Antibody Fv variants against a Bacillaceae helix-turn-helix transcriptional regulator

Target sequence (residues cited without a prefix): MSYQKRDNLLKARKKRLLSQEEVASAIGIKRVFYNRIENGKSDPQLTIVKKLAVFFEESMDELFS

Starting Fv (heavy chain H: and light chain L:, each numbered sequentially): VH: QVQLVQSGAEVKKPGSSVKVSCKASGGTSSSSITSWVRQAPGQGLEWMGWINPKFGNTNYAQKFQGRVIITADESSNTAYMELNSLKSEDTAVYYCAKWEERLPRIGGTYKVKLEDIWGQGTMVTVSS VL: DIVLTQTPLSLPVSLGDQASISCRSSQSLVSYDGYNSLHWYLQKPGQSPKLLIYKASYRASGVPDRFSGSGSGTDFTLKISRVEAEDLGVYFCSQTFKGMRRTFGAGTKLELK

Backbone model:
Amino acid sequence: MSYQKRDNLLKARKKRLLSQEEVASAIGIKRVFYNRIENGKSDPQLTIVKKLAVFFEESMDELFS
Amino acid sequence: QVQLVQSGAEVKKPGSSVKVSCKASGGTSSSSITSWVRQAPGQGLEWMGWINPKFGNTNYAQKFQGRVIITADESSNTAYMELNSLKSEDTAVYYCAKWEERLPRIGGTYKVKLEDIWGQGTMVTVSS
Amino acid sequence: DIVLTQTPLSLPVSLGDQASISCRSSQSLVSYDGYNSLHWYLQKPGQSPKLLIYKASYRASGVPDRFSGSGSGTDFTLKISRVEAEDLGVYFCSQTFKGMRRTFGAGTKLELK
Repeated sequence: MSYQKRDNLLKARKKRLLSQEEVASAIGIKRVFYNRIENGKSDPQLTIVKKLAVFFEESMDELFS
Repeated sequence: QVQLVQSGAEVKKPGSSVKVSCKASGGTSSSSITSWVRQAPGQGLEWMGWINPKFGNTNYAQKFQGRVIITADESSNTAYMELNSLKSEDTAVYYCAKWEERLPRIGGTYKVKLEDIWGQGTMVTVSS
Repeated sequence: DIVLTQTPLSLPVSLGDQASISCRSSQSLVSYDGYNSLHWYLQKPGQSPKLLIYKASYRASGVPDRFSGSGSGTDFTLKISRVEAEDLGVYFCSQTFKGMRRTFGAGTKLELK
């Protein structure tokens, strides 16, 4: 099965030197679930997309495009 | 610059509760967690828990689960730590601490600046 | 909880000496994506702890380059290339590996001989 990674989400995390665990903890989800979102294996609900946009201080479109 | 100012020293009797405040000023990252750490006299540092004031989620150290309540009021930029059922062993300086991560743009590139800002500490003395 | 063991507990030095402090973790601190969640603090008498090094090797803002951190997994080292008077105090390692939960080492007191 081919998965399309969410590169803009990865870049936002990496330029801040954050682990997946740190992001997941901050927004209140499990690391495994965040990993699936970042790797394109799950589509998060809008509430989680909004939390990530607030957390990274970027628009939802920029992060998830 | 973010600064954390804590409420003043308190003297408490065993069995009572204490609530310490921690007010942030100087522009806060929307995603920063606020941790609470205590230090008994002559002892090391002991983490109690944290809150993300923006999202309201918390995480508590197992030792304090059921006795500590960490809250935040985003409108006043203030976090609170309440410790219930106080014992003499709870005598300590209580600190709040906040990770502040800045990504300033300098010369067309981003450079990460990280600070872990600590409040001045609040002495809580529990004695009969 | 993850236990951090610092050695030595006391480190007497002369000004200008090199100093080295070890922190050993009871389990690996390497995250899924390769970061080491180990940090170093200095606490001077009567003051709050101040961050020196984060994620094993990154210097915090304003920290002089005579401070360096190294190590990965379970074994970590803080080095001071030339000790100055302002460097005296108690050094703590700390970890934030899972859930941003913290534990601290017992501390290493850097003091004059």

All structures and binding effects here are computed predictions, not laboratory measurements.

Variant 1. H:S29N swaps a CDR-H1 serine that only grazes E57, in a target loop. The predicted effect is neutral, and the parent sequence stays. The asparagine brushes F55 and E57, while neighbouring H:S30 loses its hydrogen bond to the V54 backbone. Position H:29 appears too peripheral for this small polar change to matter.

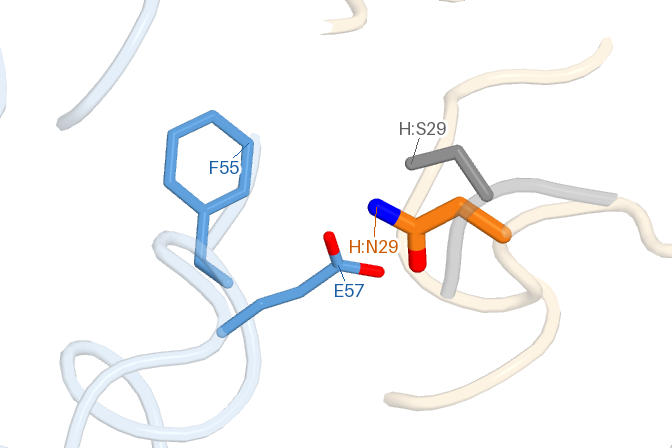
H:S29N beside target F55 and E57, with the old side chain gray, the new one orange and target residues blue. Here and below, any dashes link polar atoms that lie close in one sampled model; the description keeps to bonds found in a majority of the models.

Variant 2. H:F55N/H:L103F changes the CDR-H2 phenylalanine that rests against target I27, K51, V54 and F55, and the CDR-H3 leucine that lies on K15. The variant is predicted to bind much more weakly and is dropped. No reliable binding pose emerges, so new contacts cannot be assigned. Asparagine is probably a poor match for a largely hydrophobic patch, but the two swaps cannot be judged separately.

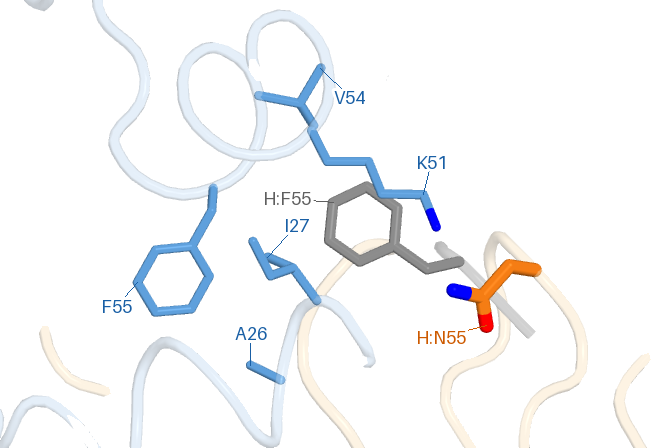
H:F55N overlaid on the parent pose, with target A26, I27, K51, V54 and F55.

Variant 3. H:F55L/H:N57I replaces the same phenylalanine along with a CDR-H2 asparagine that hydrogen-bonds to the backbone of S25 and A26. The modelled interface deteriorates sharply, and the parent sequence is retained. The placement of the Fv becomes uncertain. Leucine offers less surface than an aromatic ring, and isoleucine has no side-chain amide to bond with the backbone, so either could contribute.

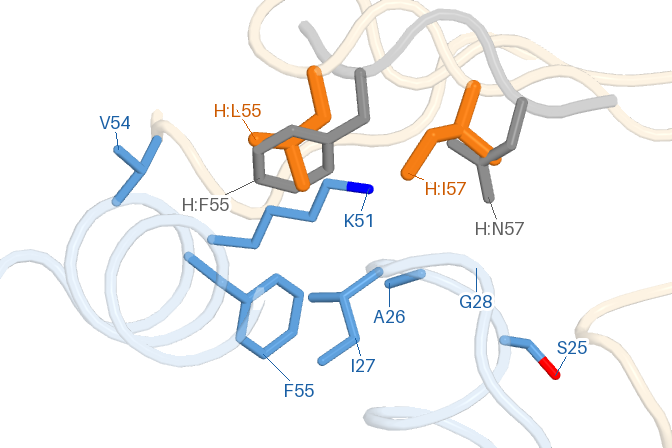
H:F55L/H:N57I with target S25, A26, I27, G28, K51, V54 and F55.

Variant 4. L:S31D alters a CDR-L1 serine in faint contact with S19. The predicted effect is negative, so the swap is discarded. The model does not settle on a pose. One possible reason is that aspartate brings a negative charge close to the target's acidic E21.

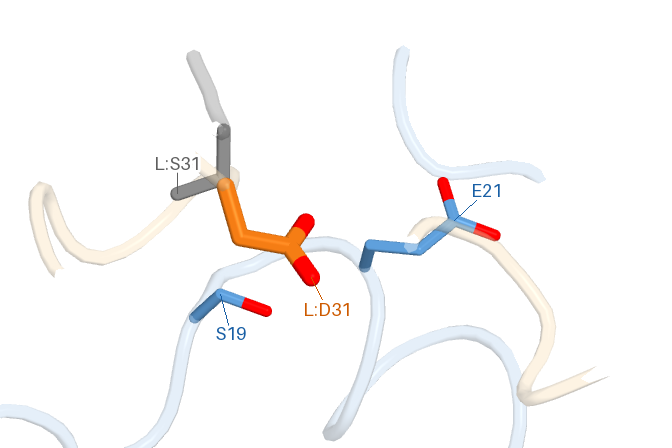
L:S31D superposed on the parent pose, near target S19 and E21.

Variant 5. H:F55L/L:M100F combines a swap at the ring covering the I27/V54 patch with one at a CDR-L3 methionine that leans on E22. This pair is predicted to bind more weakly and is not kept. Without a dependable pose, its contacts are unknown. Poorer coverage of the hydrophobic patch is plausible, although this variant alone cannot assign the loss to either swap.

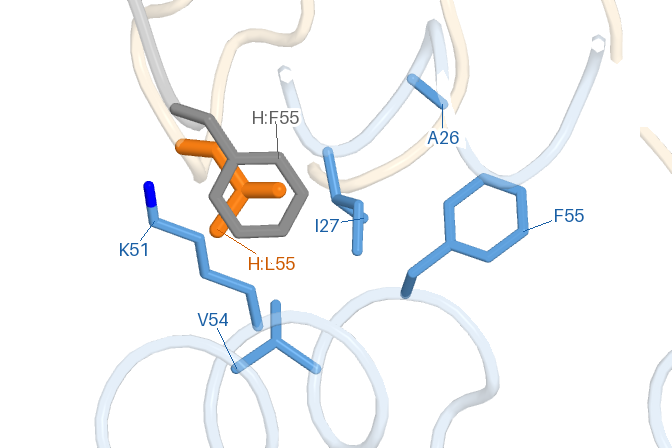
H:F55L among target A26, I27, K51, V54 and F55.

Variant 6. H:K54F replaces a CDR-H2 lysine that sits against V54. The swap is predicted to be severely damaging, leaving the parent sequence in place. No trustworthy pose is found, and the single original contact does not explain so large a loss. A rigid ring may fit badly where a flexible, charged chain could turn toward solvent.

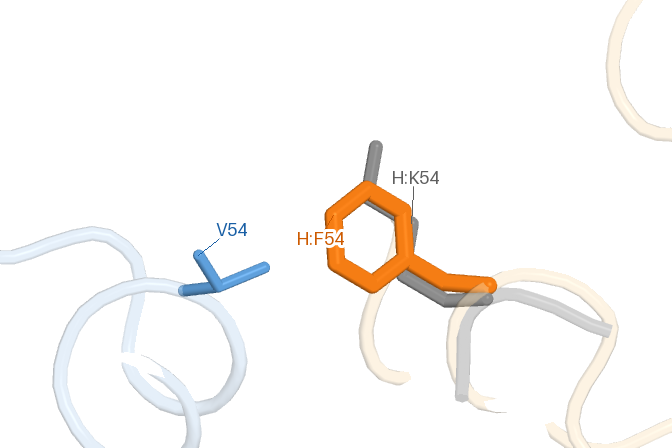
H:K54F next to target V54.

Variant 7. H:F55L on its own changes the residue that spans target I27, K51, V54 and F55. The modelled interface deteriorates, and the phenylalanine stays. The pose is again unresolved. Hydrophobicity alone seems insufficient here, with the patch likely needing the breadth of a ring. This swap could account for the loss in variant 5, while the steeper drop in variant 3 suggests an added cost from H:N57I.

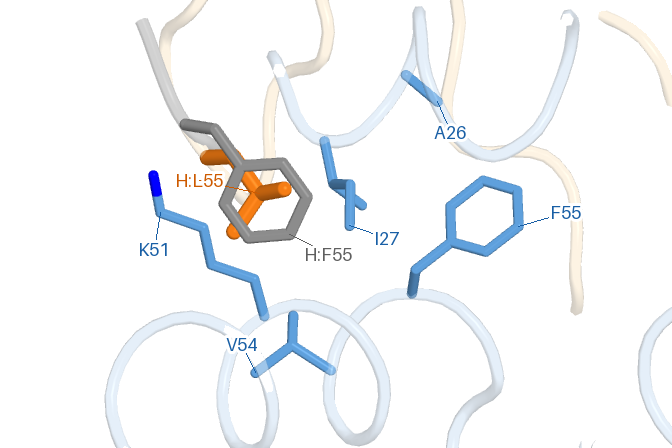
The single swap H:F55L with target A26, I27, K51, V54 and F55.

Variant 8. L:D33H swaps a CDR-L1 aspartate that forms a salt bridge with R13, contacts S19 and hydrogen-bonds to the Q20 backbone. Binding is predicted to be weaker, and the variant is set aside. Its binding geometry is uncertain. Histidine is bulkier and lacks the negative charge, so it probably cannot serve both the arginine and the backbone as a carboxylate does.

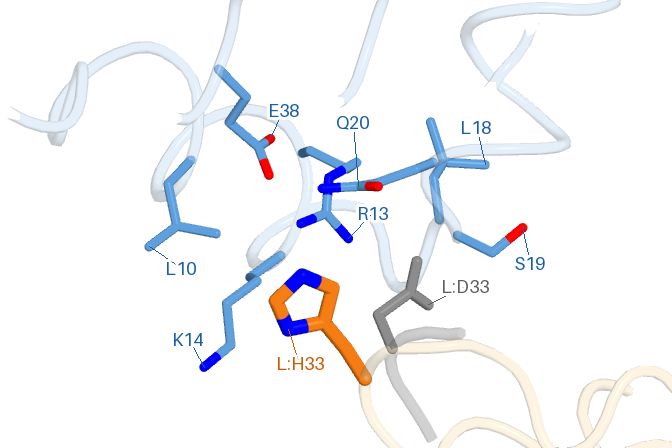
L:D33H with target L10, R13, K14, L18, S19, Q20 and E38.

Variant 9. H:N52R/L:Y32F changes a CDR-H2 asparagine hydrogen-bonded to the A26 backbone and a CDR-L1 tyrosine lying against Q20, R31 and N35. The predicted effect is strongly negative, and neither swap is carried forward. The model gives no clear pose. Arginine may be too long for the asparagine's close approach, and phenylalanine lacks a hydroxyl suited to polar neighbours, but their shares of the loss are unknown.

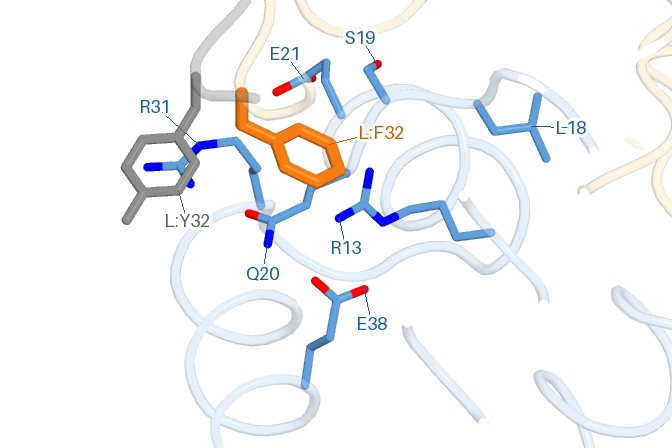
L:Y32F overlaid on the parent pose, with target R13, L18, S19, Q20, E21, R31 and E38.

Variant 10. L:G99Q adds a side chain to a CDR-L3 glycine whose backbone hydrogen-bonds to E21. The modelled interface deteriorates badly, so the glycine remains. The variant cannot be placed with confidence. Glycine probably lets the loop come close to the target helix, and glutamine could crowd that gap or disfavor the required backbone shape.

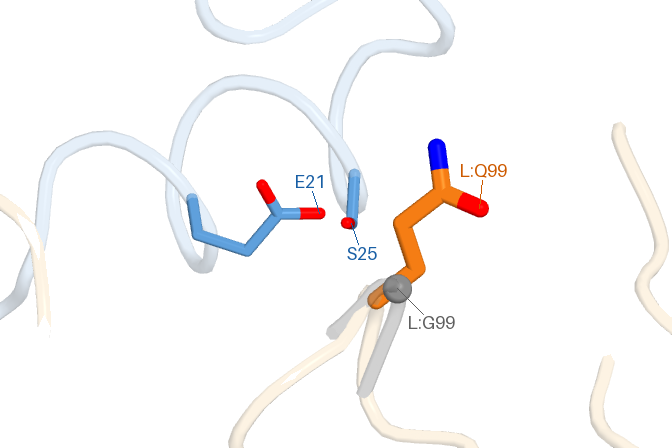
L:G99Q superposed on the parent pose, beside target E21 and S25.

Variant 11. H:F55D puts an acid in place of the ring that contacts target I27, K51, V54 and F55. It is predicted to be highly damaging and is discarded. No stable pose results. Even with K51 nearby, a short carboxylate would likely be costly to bury and would leave the patch uncovered. This fits the milder loss with leucine, which at least stays nonpolar.

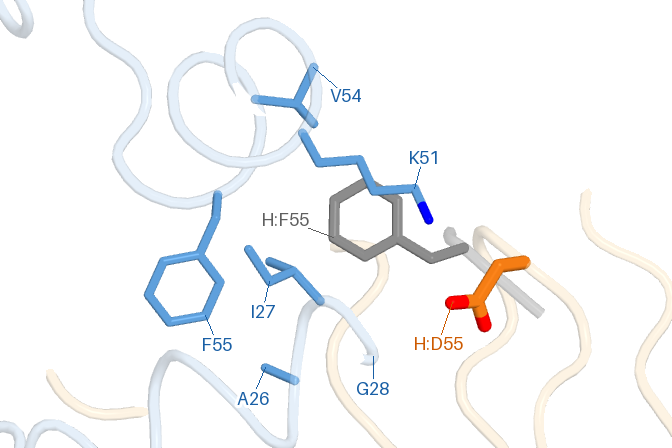
H:F55D overlaid on the parent pose, with target A26, I27, G28, K51, V54 and F55.

Variant 12. H:L103I exchanges the CDR-H3 leucine on K15 for its isomer. The variant is predicted to bind far more weakly, and the parent sequence is unchanged. The pose is unreliable, and one contact with K15 hardly explains the size of the effect. Branching closer to the backbone may disturb the shape of this long loop.

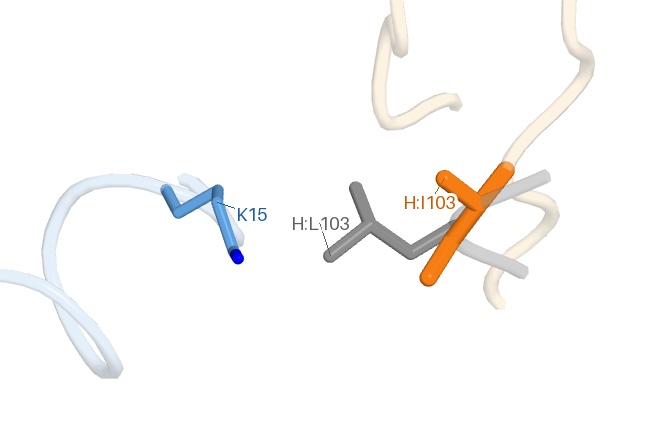
H:L103I beside target K15.

Variant 13. H:S30G removes the CDR-H1 hydroxyl that hydrogen-bonds to the V54 backbone. The modelled interface improves, and this variant becomes the parent sequence. The glycine only skims V54, F55 and E57, and H:K54 loses contact with V54. However, H:I33 and H:F55 now reach A26, and H:E101 meets L18. A smaller, more flexible residue may let the heavy chain settle better, outweighing a hydrogen bond that already looked dispensable in variant 1.

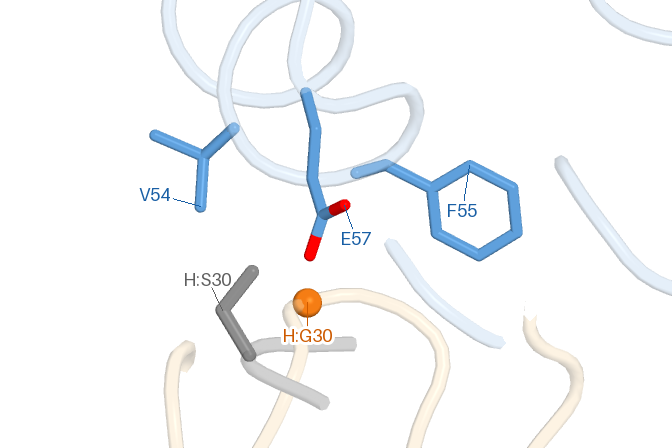
H:S30G near target V54, F55 and E57.

Variant 14. L:S37M lengthens a CDR-L1 serine that has no consistent contact with the target. The predicted effect is strongly positive, and the swap joins H:S30G in the parent sequence. Methionine lies against E22. Elsewhere, the H:G30 backbone bonds to E57, H:E101 rests on R16 and L:M100 gains S25, while H:F55 leaves A26. An unfavorable approach between the like charges of H:E101 and E22 also disappears. The flexible nonpolar chain probably fills a gap beside the carbon stem of E22, and the adjustments around it may add to the gain.

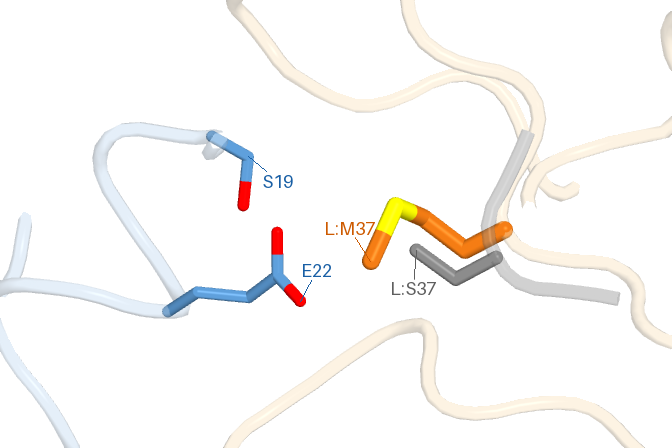
L:S37M with target S19 and E22.

Variant 15. L:Y35L replaces the CDR-L1 tyrosine that covers the target loop residues L17, L18 and S19. The swap is predicted to be tolerated, with no real gain, so the parent sequence keeps its tyrosine. Leucine touches the same three residues, and L:K55 picks up packing against L17 as H:V112 loses it. This site seems to need nonpolar bulk more than a ring or hydroxyl.

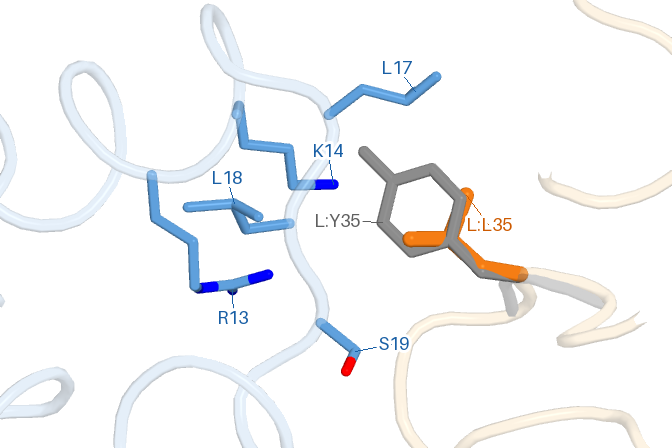
L:Y35L with target R13, K14, L17, L18 and S19.

Variant 16. H:E101L/L:M100F changes the CDR-H3 glutamate resting on R16 and the CDR-L3 methionine that now contacts E22, S25 and A26. The variant is predicted to bind more tightly, and both swaps are adopted. H:L101 touches R16 and L18, H:W99 also reaches L18, and L:F100 keeps the methionine's three partners. Leucine plausibly suits L18 and the carbon chain of R16 better than an acid does, and the ring may cover the helix face more fully. Neither swap is tested alone, so the gain belongs to the pair.

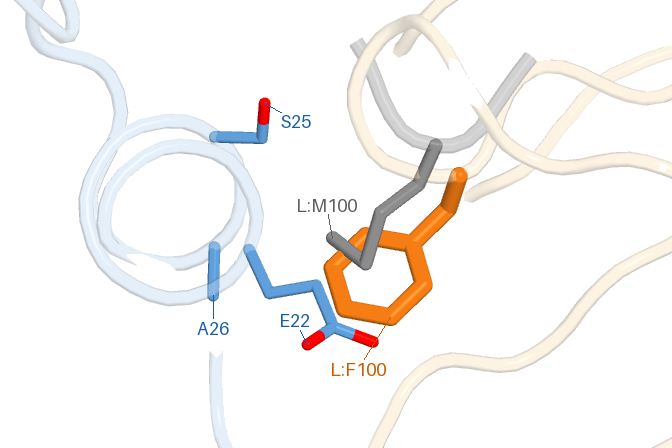
L:M100F against target E22, S25 and A26.

The best design overall is variant 16, which carries H:S30G/H:E101L/L:S37M/L:M100F. It has a confidently modelled interface and is predicted to bind much more tightly than the starting Fv.

Final Fv sequence: VH: QVQLVQSGAEVKKPGSSVKVSCKASGGTSGSSITSWVRQAPGQGLEWMGWINPKFGNTNYAQKFQGRVIITADESSNTAYMELNSLKSEDTAVYYCAKWELRLPRIGGTYKVKLEDIWGQGTMVTVSS VL: DIVLTQTPLSLPVSLGDQASISCRSSQSLVSYDGYNMLHWYLQKPGQSPKLLIYKASYRASGVPDRFSGSGSGTDFTLKISRVEAEDLGVYFCSQTFKGFRRTFGAGTKLELK

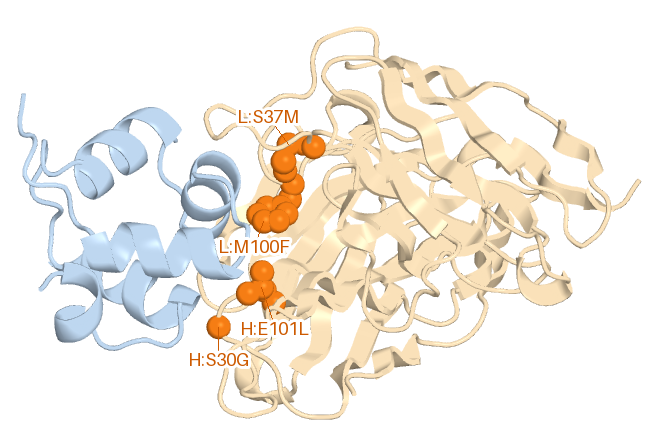
The whole final complex, with the target pale blue, the binder pale orange and side chains that differ from the start as orange spheres.

Against this target, the predictions favor nonpolar cover at three sites. The patch formed by I27, K51 and V54 prefers phenylalanine at H:55 over leucine or aspartate. The helix face at E22, S25 and A26 takes methionine at L:37 and accommodates methionine or phenylalanine at L:100. The stretch from K15 to S19 is met by leucines at H:101 and H:103, and by tyrosine or leucine at L:35.

The favored polar anchors are aspartate at L:33 for R13 and the Q20 backbone, and asparagines at H:52 and H:57 for the backbone around S25 and A26, although the asparagines are changed only in double swaps. In the final model, L:K55 and L:K98 also form salt bridges with E22 and E21, and L:Y32 lies on Q20, R31 and N35. Glycine is preferred at H:30 and L:99, where the binder's own backbone bonds to E57 and E21.

The predictions argue against shrinking H:55 or making it polar, removing the charge at L:33, adding an acid at L:31, or giving L:99 a long side chain. Phenylalanine at H:54 and isoleucine at H:103 are also best avoided, since added hydrophobicity or a near-identical side chain does not guarantee a fit.